Design review of a minibinder against a Sorangiineae sensor histidine kinase

The starting design is a 93-residue minibinder that lays its strands and loops against a largely helical face of a sensor histidine kinase from unclassified Sorangiineae. The target sequence may be a single domain of that protein.

Target: MTEQMATTTETAAGPGRLEAIPLRRALTDLRELLASSLEALADQAARLDIEFRIHTTDEVPPAARIDPEKIAWAIATLAGNALRYTRPGTRLMPGGSIHVYLDYAPGTGEVILSVQDDGPGIPEDKVPWLFQRATGKTHAAGLGLKLIHDVVTAHGGSIDVDSRTEGFEHGTSITLRIPAR

Starting design: MPEYLDEEYTLRVGGEDYLVFVDADYIDDRYNVTINVFRAEDGSPFLPVNLFGYPYFNGYIFTIFGRNEEEVRRFFRDLLRETERRLRERFRR

The binder's D23, D25, I27 and N32 gather around target R84 and Y85. Its F38, P45 and N58 lie against target W73, while its F57 and Y60 reach target A40, L41 and Q44. All structures here are computed, as is every judgment of whether binding rises, falls or holds. Each round mutates the baseline, the best binder so far.

Round 1 makes N32S/N36H in the third strand. N32 packs on target R84 and hydrogen bonds to its backbone, while N36 only grazes target W73 and T77. Grafting the pair onto the starting design improves its predicted grip, and both are kept. In a shifted pose, S32 hydrogen bonds to R84 through backbone and side chain, and H36 packs on W73 and T77 and hydrogen bonds to W73. The ring plausibly fills space that asparagine leaves open, though either mutation could supply the gain.

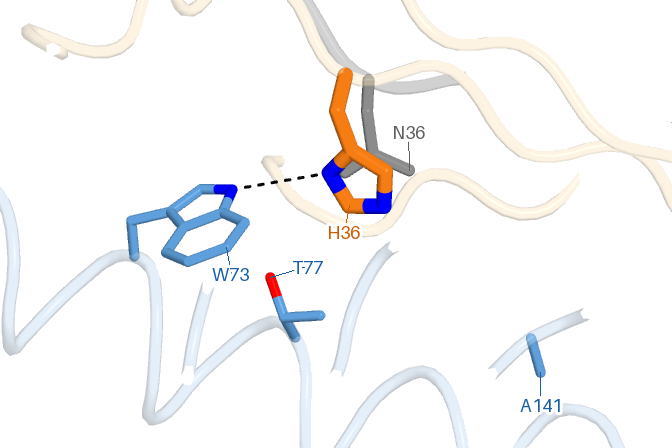
N36H beside target W73, T77 and A141, with the old side chain gray, the new one orange and target residues blue. Only one of the repeated predictions is pictured each time, with dashes for its possible hydrogen bonds; the description keeps to bonds found in a majority of the models.

Round 2 makes R12N/N58P. R12, in the first strand, has no lasting contact, and loop residue N58 brushes target A76. The modelled interface is plausibly more stable, and this becomes the baseline. N12 stays free, while P58 packs on target R47. As the pose shifts, binder Y4 reaches target G142 and L143, and binder E8 forms a salt bridge with target R17. Proline may stiffen the loop in a useful shape, but its share is not isolated.

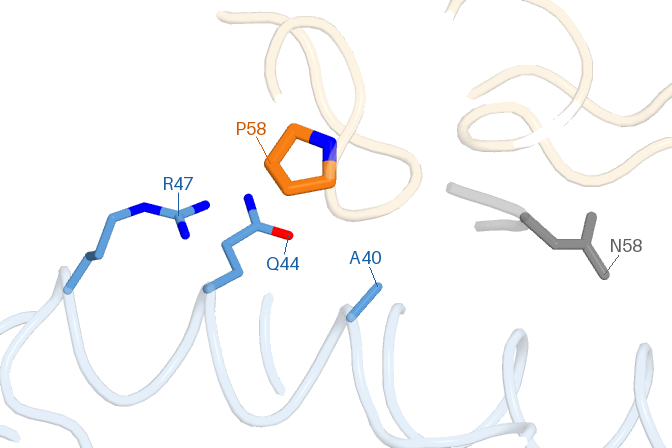
N58P near target A40, Q44 and R47, with the old binder laid onto the new pose.

Round 3 makes D42G/V49L. Loop residue D42 forms a salt bridge with target R24, and its backbone hydrogen bonds to target K70. V49, in the first helix, has no regular partner. The predicted binding outlook is negative, so the baseline stands. Neither new residue holds the target, and the binder sits differently. Glycine removes the charge and loosens the backbone, which may release an anchor.

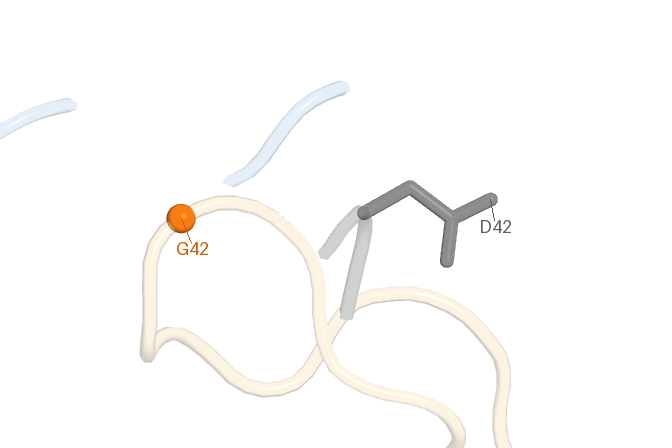
D42G with the old binder laid onto the new pose and no target residue near enough to draw.

Round 4 makes L19A/E84K. L19, in the second strand, packs on target R17, while the binder's E84, in the second helix, makes no sustained contact. The computed consequence is weakened binding, and both are dropped. Neither replacement engages the target, and the shifted binder loses its E8 salt bridge. Alanine is probably too short to support the aliphatic stem of R17.

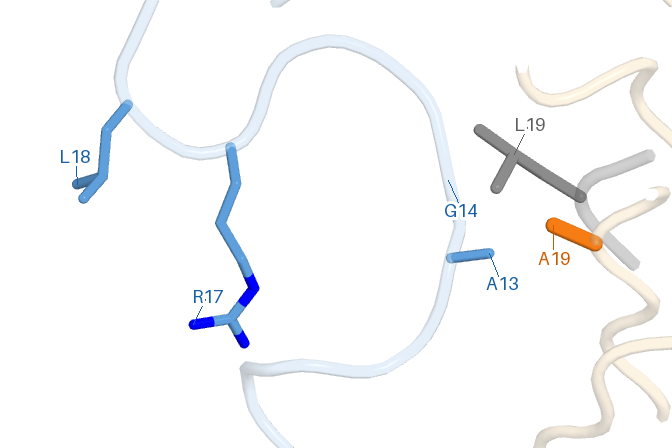
L19A near target A13, G14, R17 and L18.

Round 5 makes Y9F/S32G. Y9, in the first strand, has no settled contact, whereas S32 packs on and hydrogen bonds to target R84. Introducing the pair sharply lowers predicted affinity. F9 remains uninvolved, G32 scarcely meets R84, and binder Y4 and D23 lose contacts with target L143 as the pose moves. Losing the hydroxyl and making the strand more flexible are plausible causes.

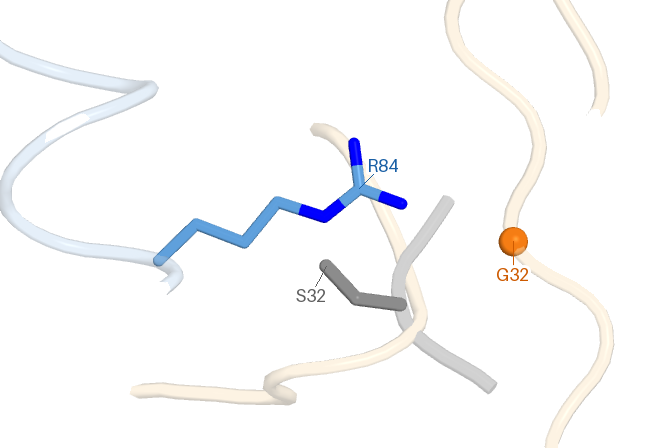
S32G beside target R84.

Round 6 makes D42M/P45D. D42 holds target R24 and K70, and P45, in the same loop, packs on target E69 and W73. Grafting these onto the baseline loosens its modelled grip. The binder adopts another pose, with M42 disengaged and D45 packing on target P22 and forming salt bridges with R24 and K70. Relocating the acid apparently fails to make up for the original anchor and the proline's packing.

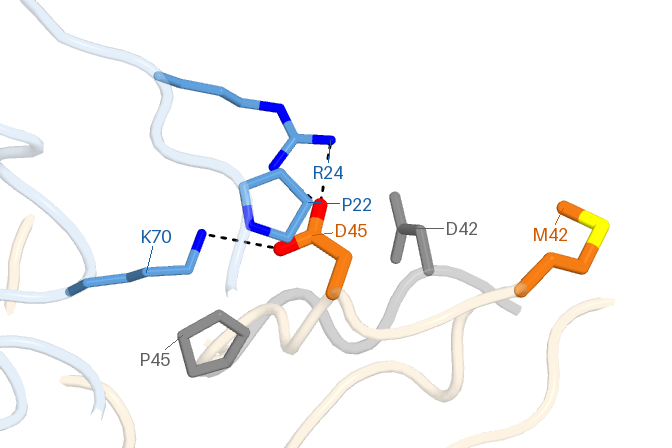
P45D and D42M near target P22, R24 and K70, with the old binder laid onto the new pose.

Round 7 makes H36S/P58R. H36 now packs on target W73, T77, G144 and L147, and P58 on target R47. The computed interface is plausibly less stable. S36 keeps only a glancing contact with W73, and R58 makes a backbone hydrogen bond to target Q44. Both mutations undo earlier changes. The weak reach of serine, like that of asparagine, suggests that position 36 benefits from a ring.

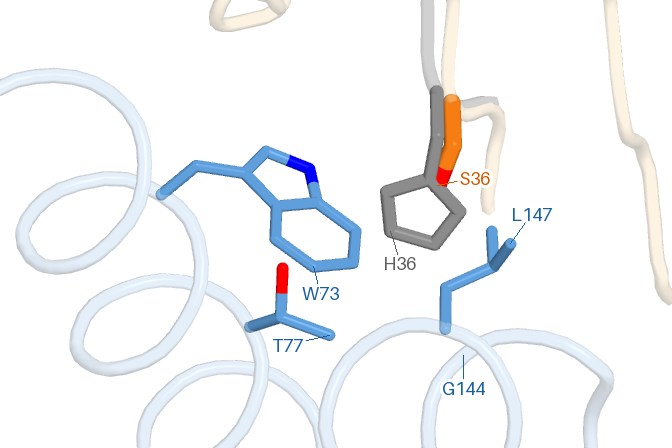
H36S among target W73, T77, G144 and L147.

Round 8 makes E8S/E84A. E8, in the first strand, pairs with target R17, and binder E84 has no stable partner. The predicted outlook is strongly negative. S8 merely skims target A12, A13 and G14, A84 stays free, and binder L19 leaves R17 as the pose shifts. The lost salt bridge is the likeliest reason, though an effect of A84 on the binder's helix cannot be excluded.

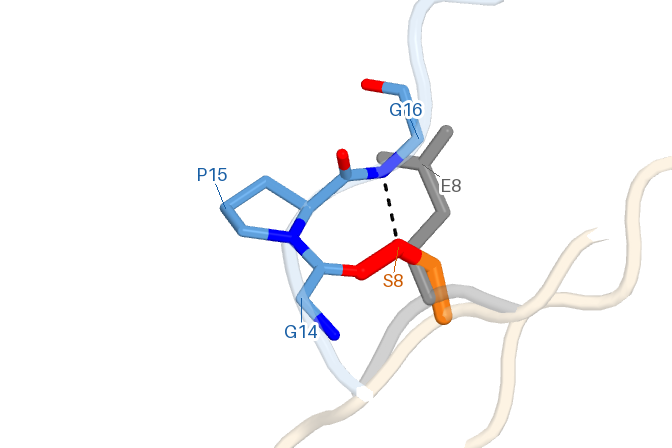
E8S near target G14, P15 and G16, with the old binder laid onto the new pose.

Round 9 makes L19T/A24I in the second strand. L19 rests on target R17, and binder A24 is at the fringe of target R84. The expected consequence is greatly weakened binding. No reliable pose emerges, so new contacts cannot be read. Threonine, like alanine, may offer too little hydrophobic surface, or isoleucine may crowd position 24.

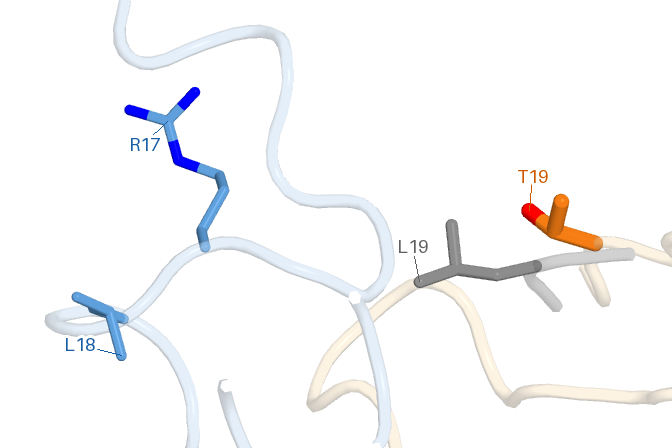
L19T near target R17 and L18.

Round 10 makes D6W/D42Y. D6, in the first strand, lightly touches target H139 and L143, while D42 holds target R24 and K70. Introducing the two aromatics greatly lowers predicted affinity. In a different pose, W6 packs on target Q4 and K137, with a backbone hydrogen bond to Q4, and Y42 just reaches target P22. The new packing seems a poor trade for the salt bridge.

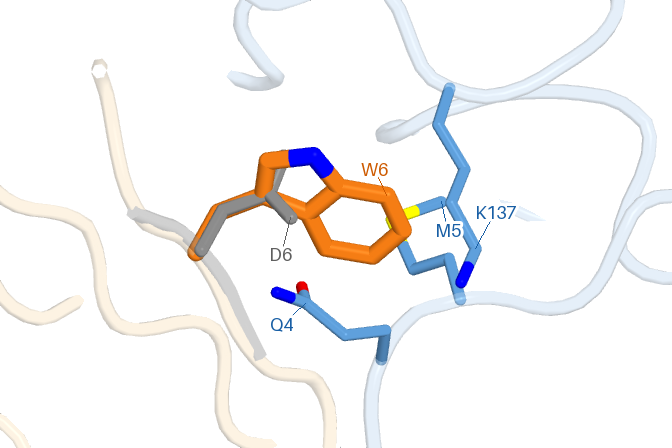
D6W near target Q4, M5 and K137, with the old binder laid onto the new pose.

Round 11 makes F38Y/R88Y. F38, in the third strand, packs on target L18 and W73, and R88, in the second helix, has no persistent contact. Grafting them in loosens the predicted grip considerably. Y38 packs on target L147 instead, Y88 finds no partner, and the shifted binder loses the E8 salt bridge. The added hydroxyl at 38 may fit badly in this hydrophobic patch.

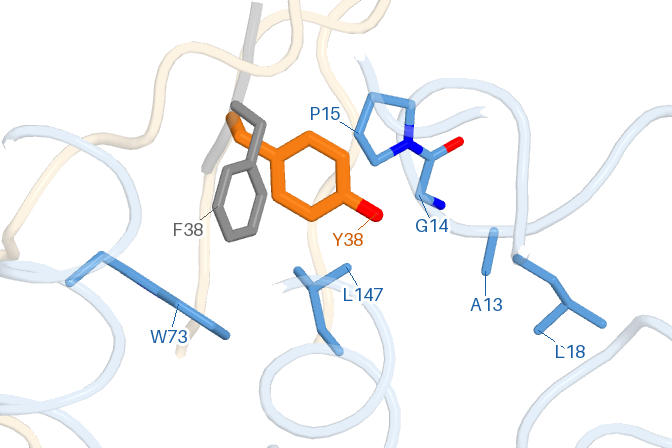
F38Y near target P15, L18, W73 and L147.

Round 12 makes Y4A/I27T. Y4, in the first strand, packs on target H139 and G142 and hydrogen bonds to the L143 backbone. I27, in the second, packs on target R84 and Y85. The modelled interface is plausibly much less stable. A4 loses touch and T27 retains only Y85. Binder R30 gains hydrogen bonds in the shifted pose, but these apparently cannot replace the packing of the larger side chains.

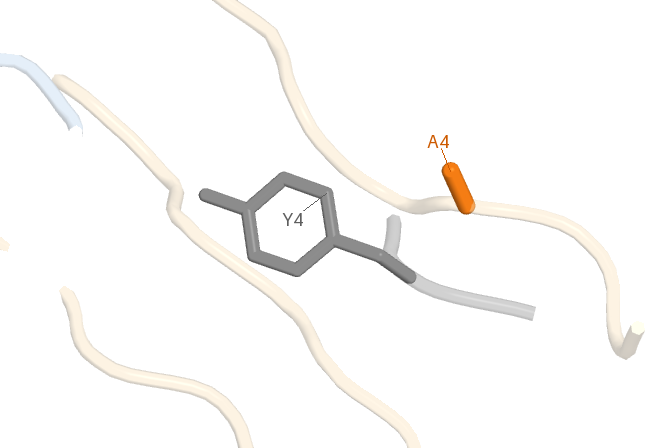
Y4A with the old binder laid onto the new pose and no target residue within drawing range.

Round 13 makes E8S/D42E, at the acids that pair with target R17 and R24 respectively. The computed outlook is strongly negative. The pose changes, S8 has no lasting contact, and E42 only brushes target P22. Glutamate keeps the charge but not the salt bridge, so length may matter at 42, although E8S also features in round 8 and could explain the loss itself.

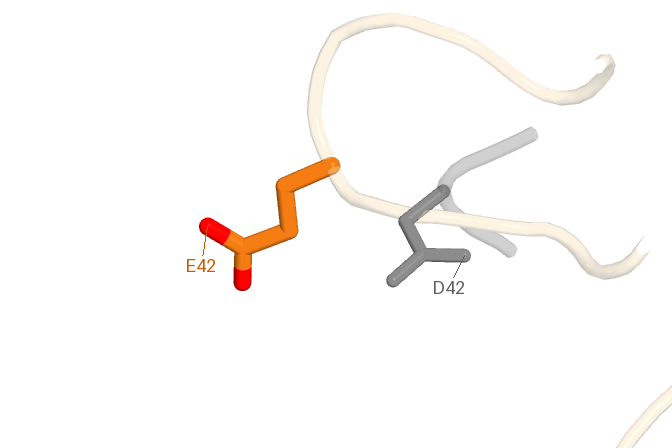
D42E with the old binder laid onto the new pose and no target residue close enough to show.

Round 14 makes G14R/S44K/I61L, all in loops. G14 has no regular contact, S44 hydrogen bonds to target R24, and I61 packs on target R84. The predicted consequence is strengthened binding, and all three enter the baseline. R14 stays free, K44 forms a salt bridge with target E69, and L61 covers target L83 as well as R84. Binder Y60 gains target G80, while binder Y54 lets go of target A40 and D43. The charge pair and broader packing may both help.

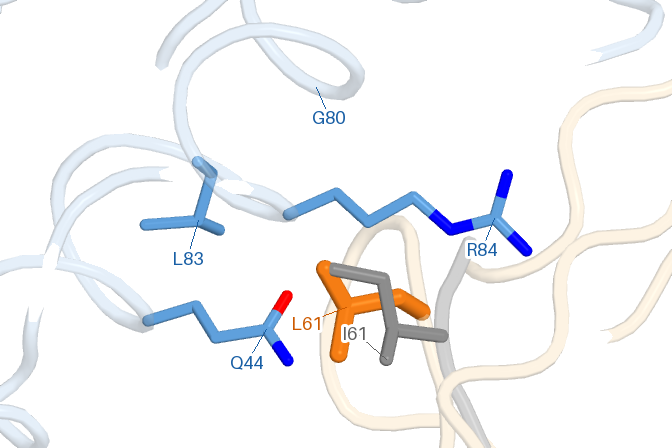
I61L near target Q44, G80, L83 and R84.

Round 15 makes Y54F/L61M. Loop residue Y54 now has no firm contact, and L61 packs on target L83 and R84. Introducing the pair keeps predicted affinity about the same, so the baseline is retained. F54 grazes target R47, and M61 keeps leucine's partners, suggesting that either hydrophobic side chain fits there.

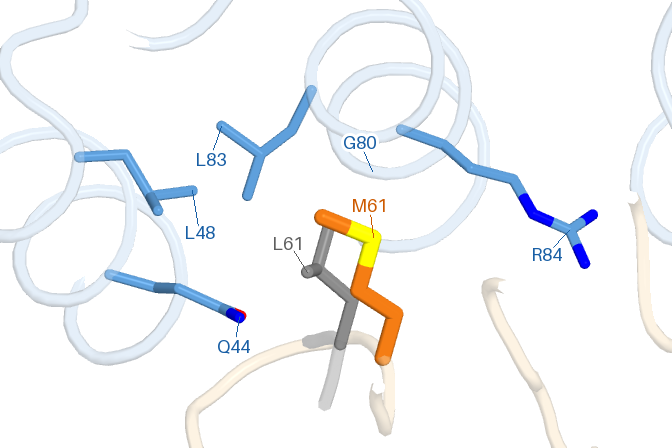
L61M near target Q44, L48, G80, L83 and R84.

Round 16 makes F21E/A24P in the second strand. F21 packs on target R17, L143 and L147, and binder A24 only skirts target R84. Grafting these onto the baseline severely loosens its predicted grip, and no dependable pose is found. Glutamate would put a charge against two leucines and proline could disrupt the strand, so either may be responsible.

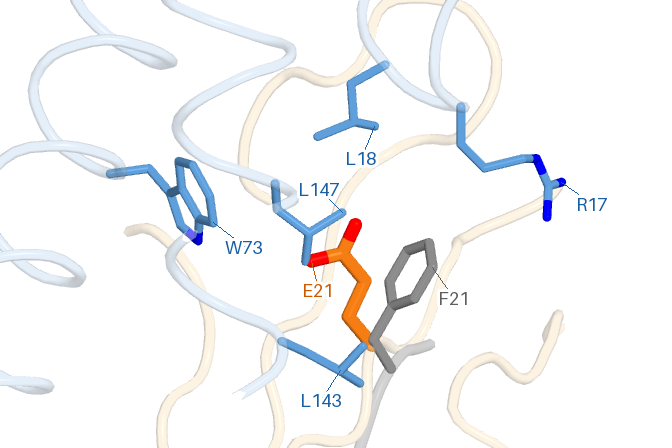
F21E near target R17, L18, W73, L143 and L147, with the variant laid onto the earlier design's pose.

The best design is the round 14 baseline, carrying R12N/G14R/N32S/N36H/S44K/N58P/I61L. Its interface is confidently modelled, and its predicted binding is far better than that of the start.

Final design: MPEYLDEEYTLNVRGEDYLVFVDADYIDDRYSVTIHVFRAEDGKPFLPVNLFGYPYFPGYLFTIFGRNEEEVRRFFRDLLRETERRLRERFRR

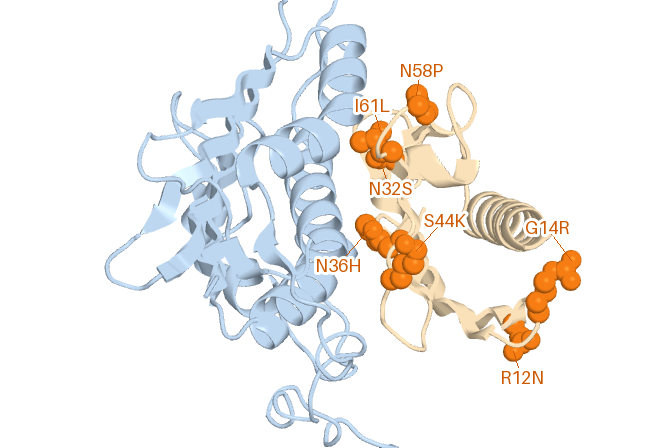
The final complex, with the target pale blue, the binder pale orange and side chains that differ from the start as orange spheres.

The predictions favor a hydrophobic center, with binder F21, H36, F38 and P45 spread over target L18, W73, T77, L143 and L147. Around it they favor matched charges: binder E8 against target R17, supported by binder L19, an aspartate at 42 against target R24, and a lysine at 44 against target E69. Target R84 and Y85 are well served by binder D23, D25, S32 and I27, with leucine or methionine at 61 reaching target L83. Binder Y4 supplies a ring and a hydrogen bond along target H139 to L143, and a proline at 58 sits by target R47.

The predictions disfavor removing the acid at 8, replacing D42, shrinking binder residues 4, 19, 27, 32 or 36, adding polarity at 21 or 38, and putting isoleucine or proline at 24. Every round changes several residues together, so these preferences are inferences, best supported where a pattern recurs, as at binder positions 8, 19, 36 and 42.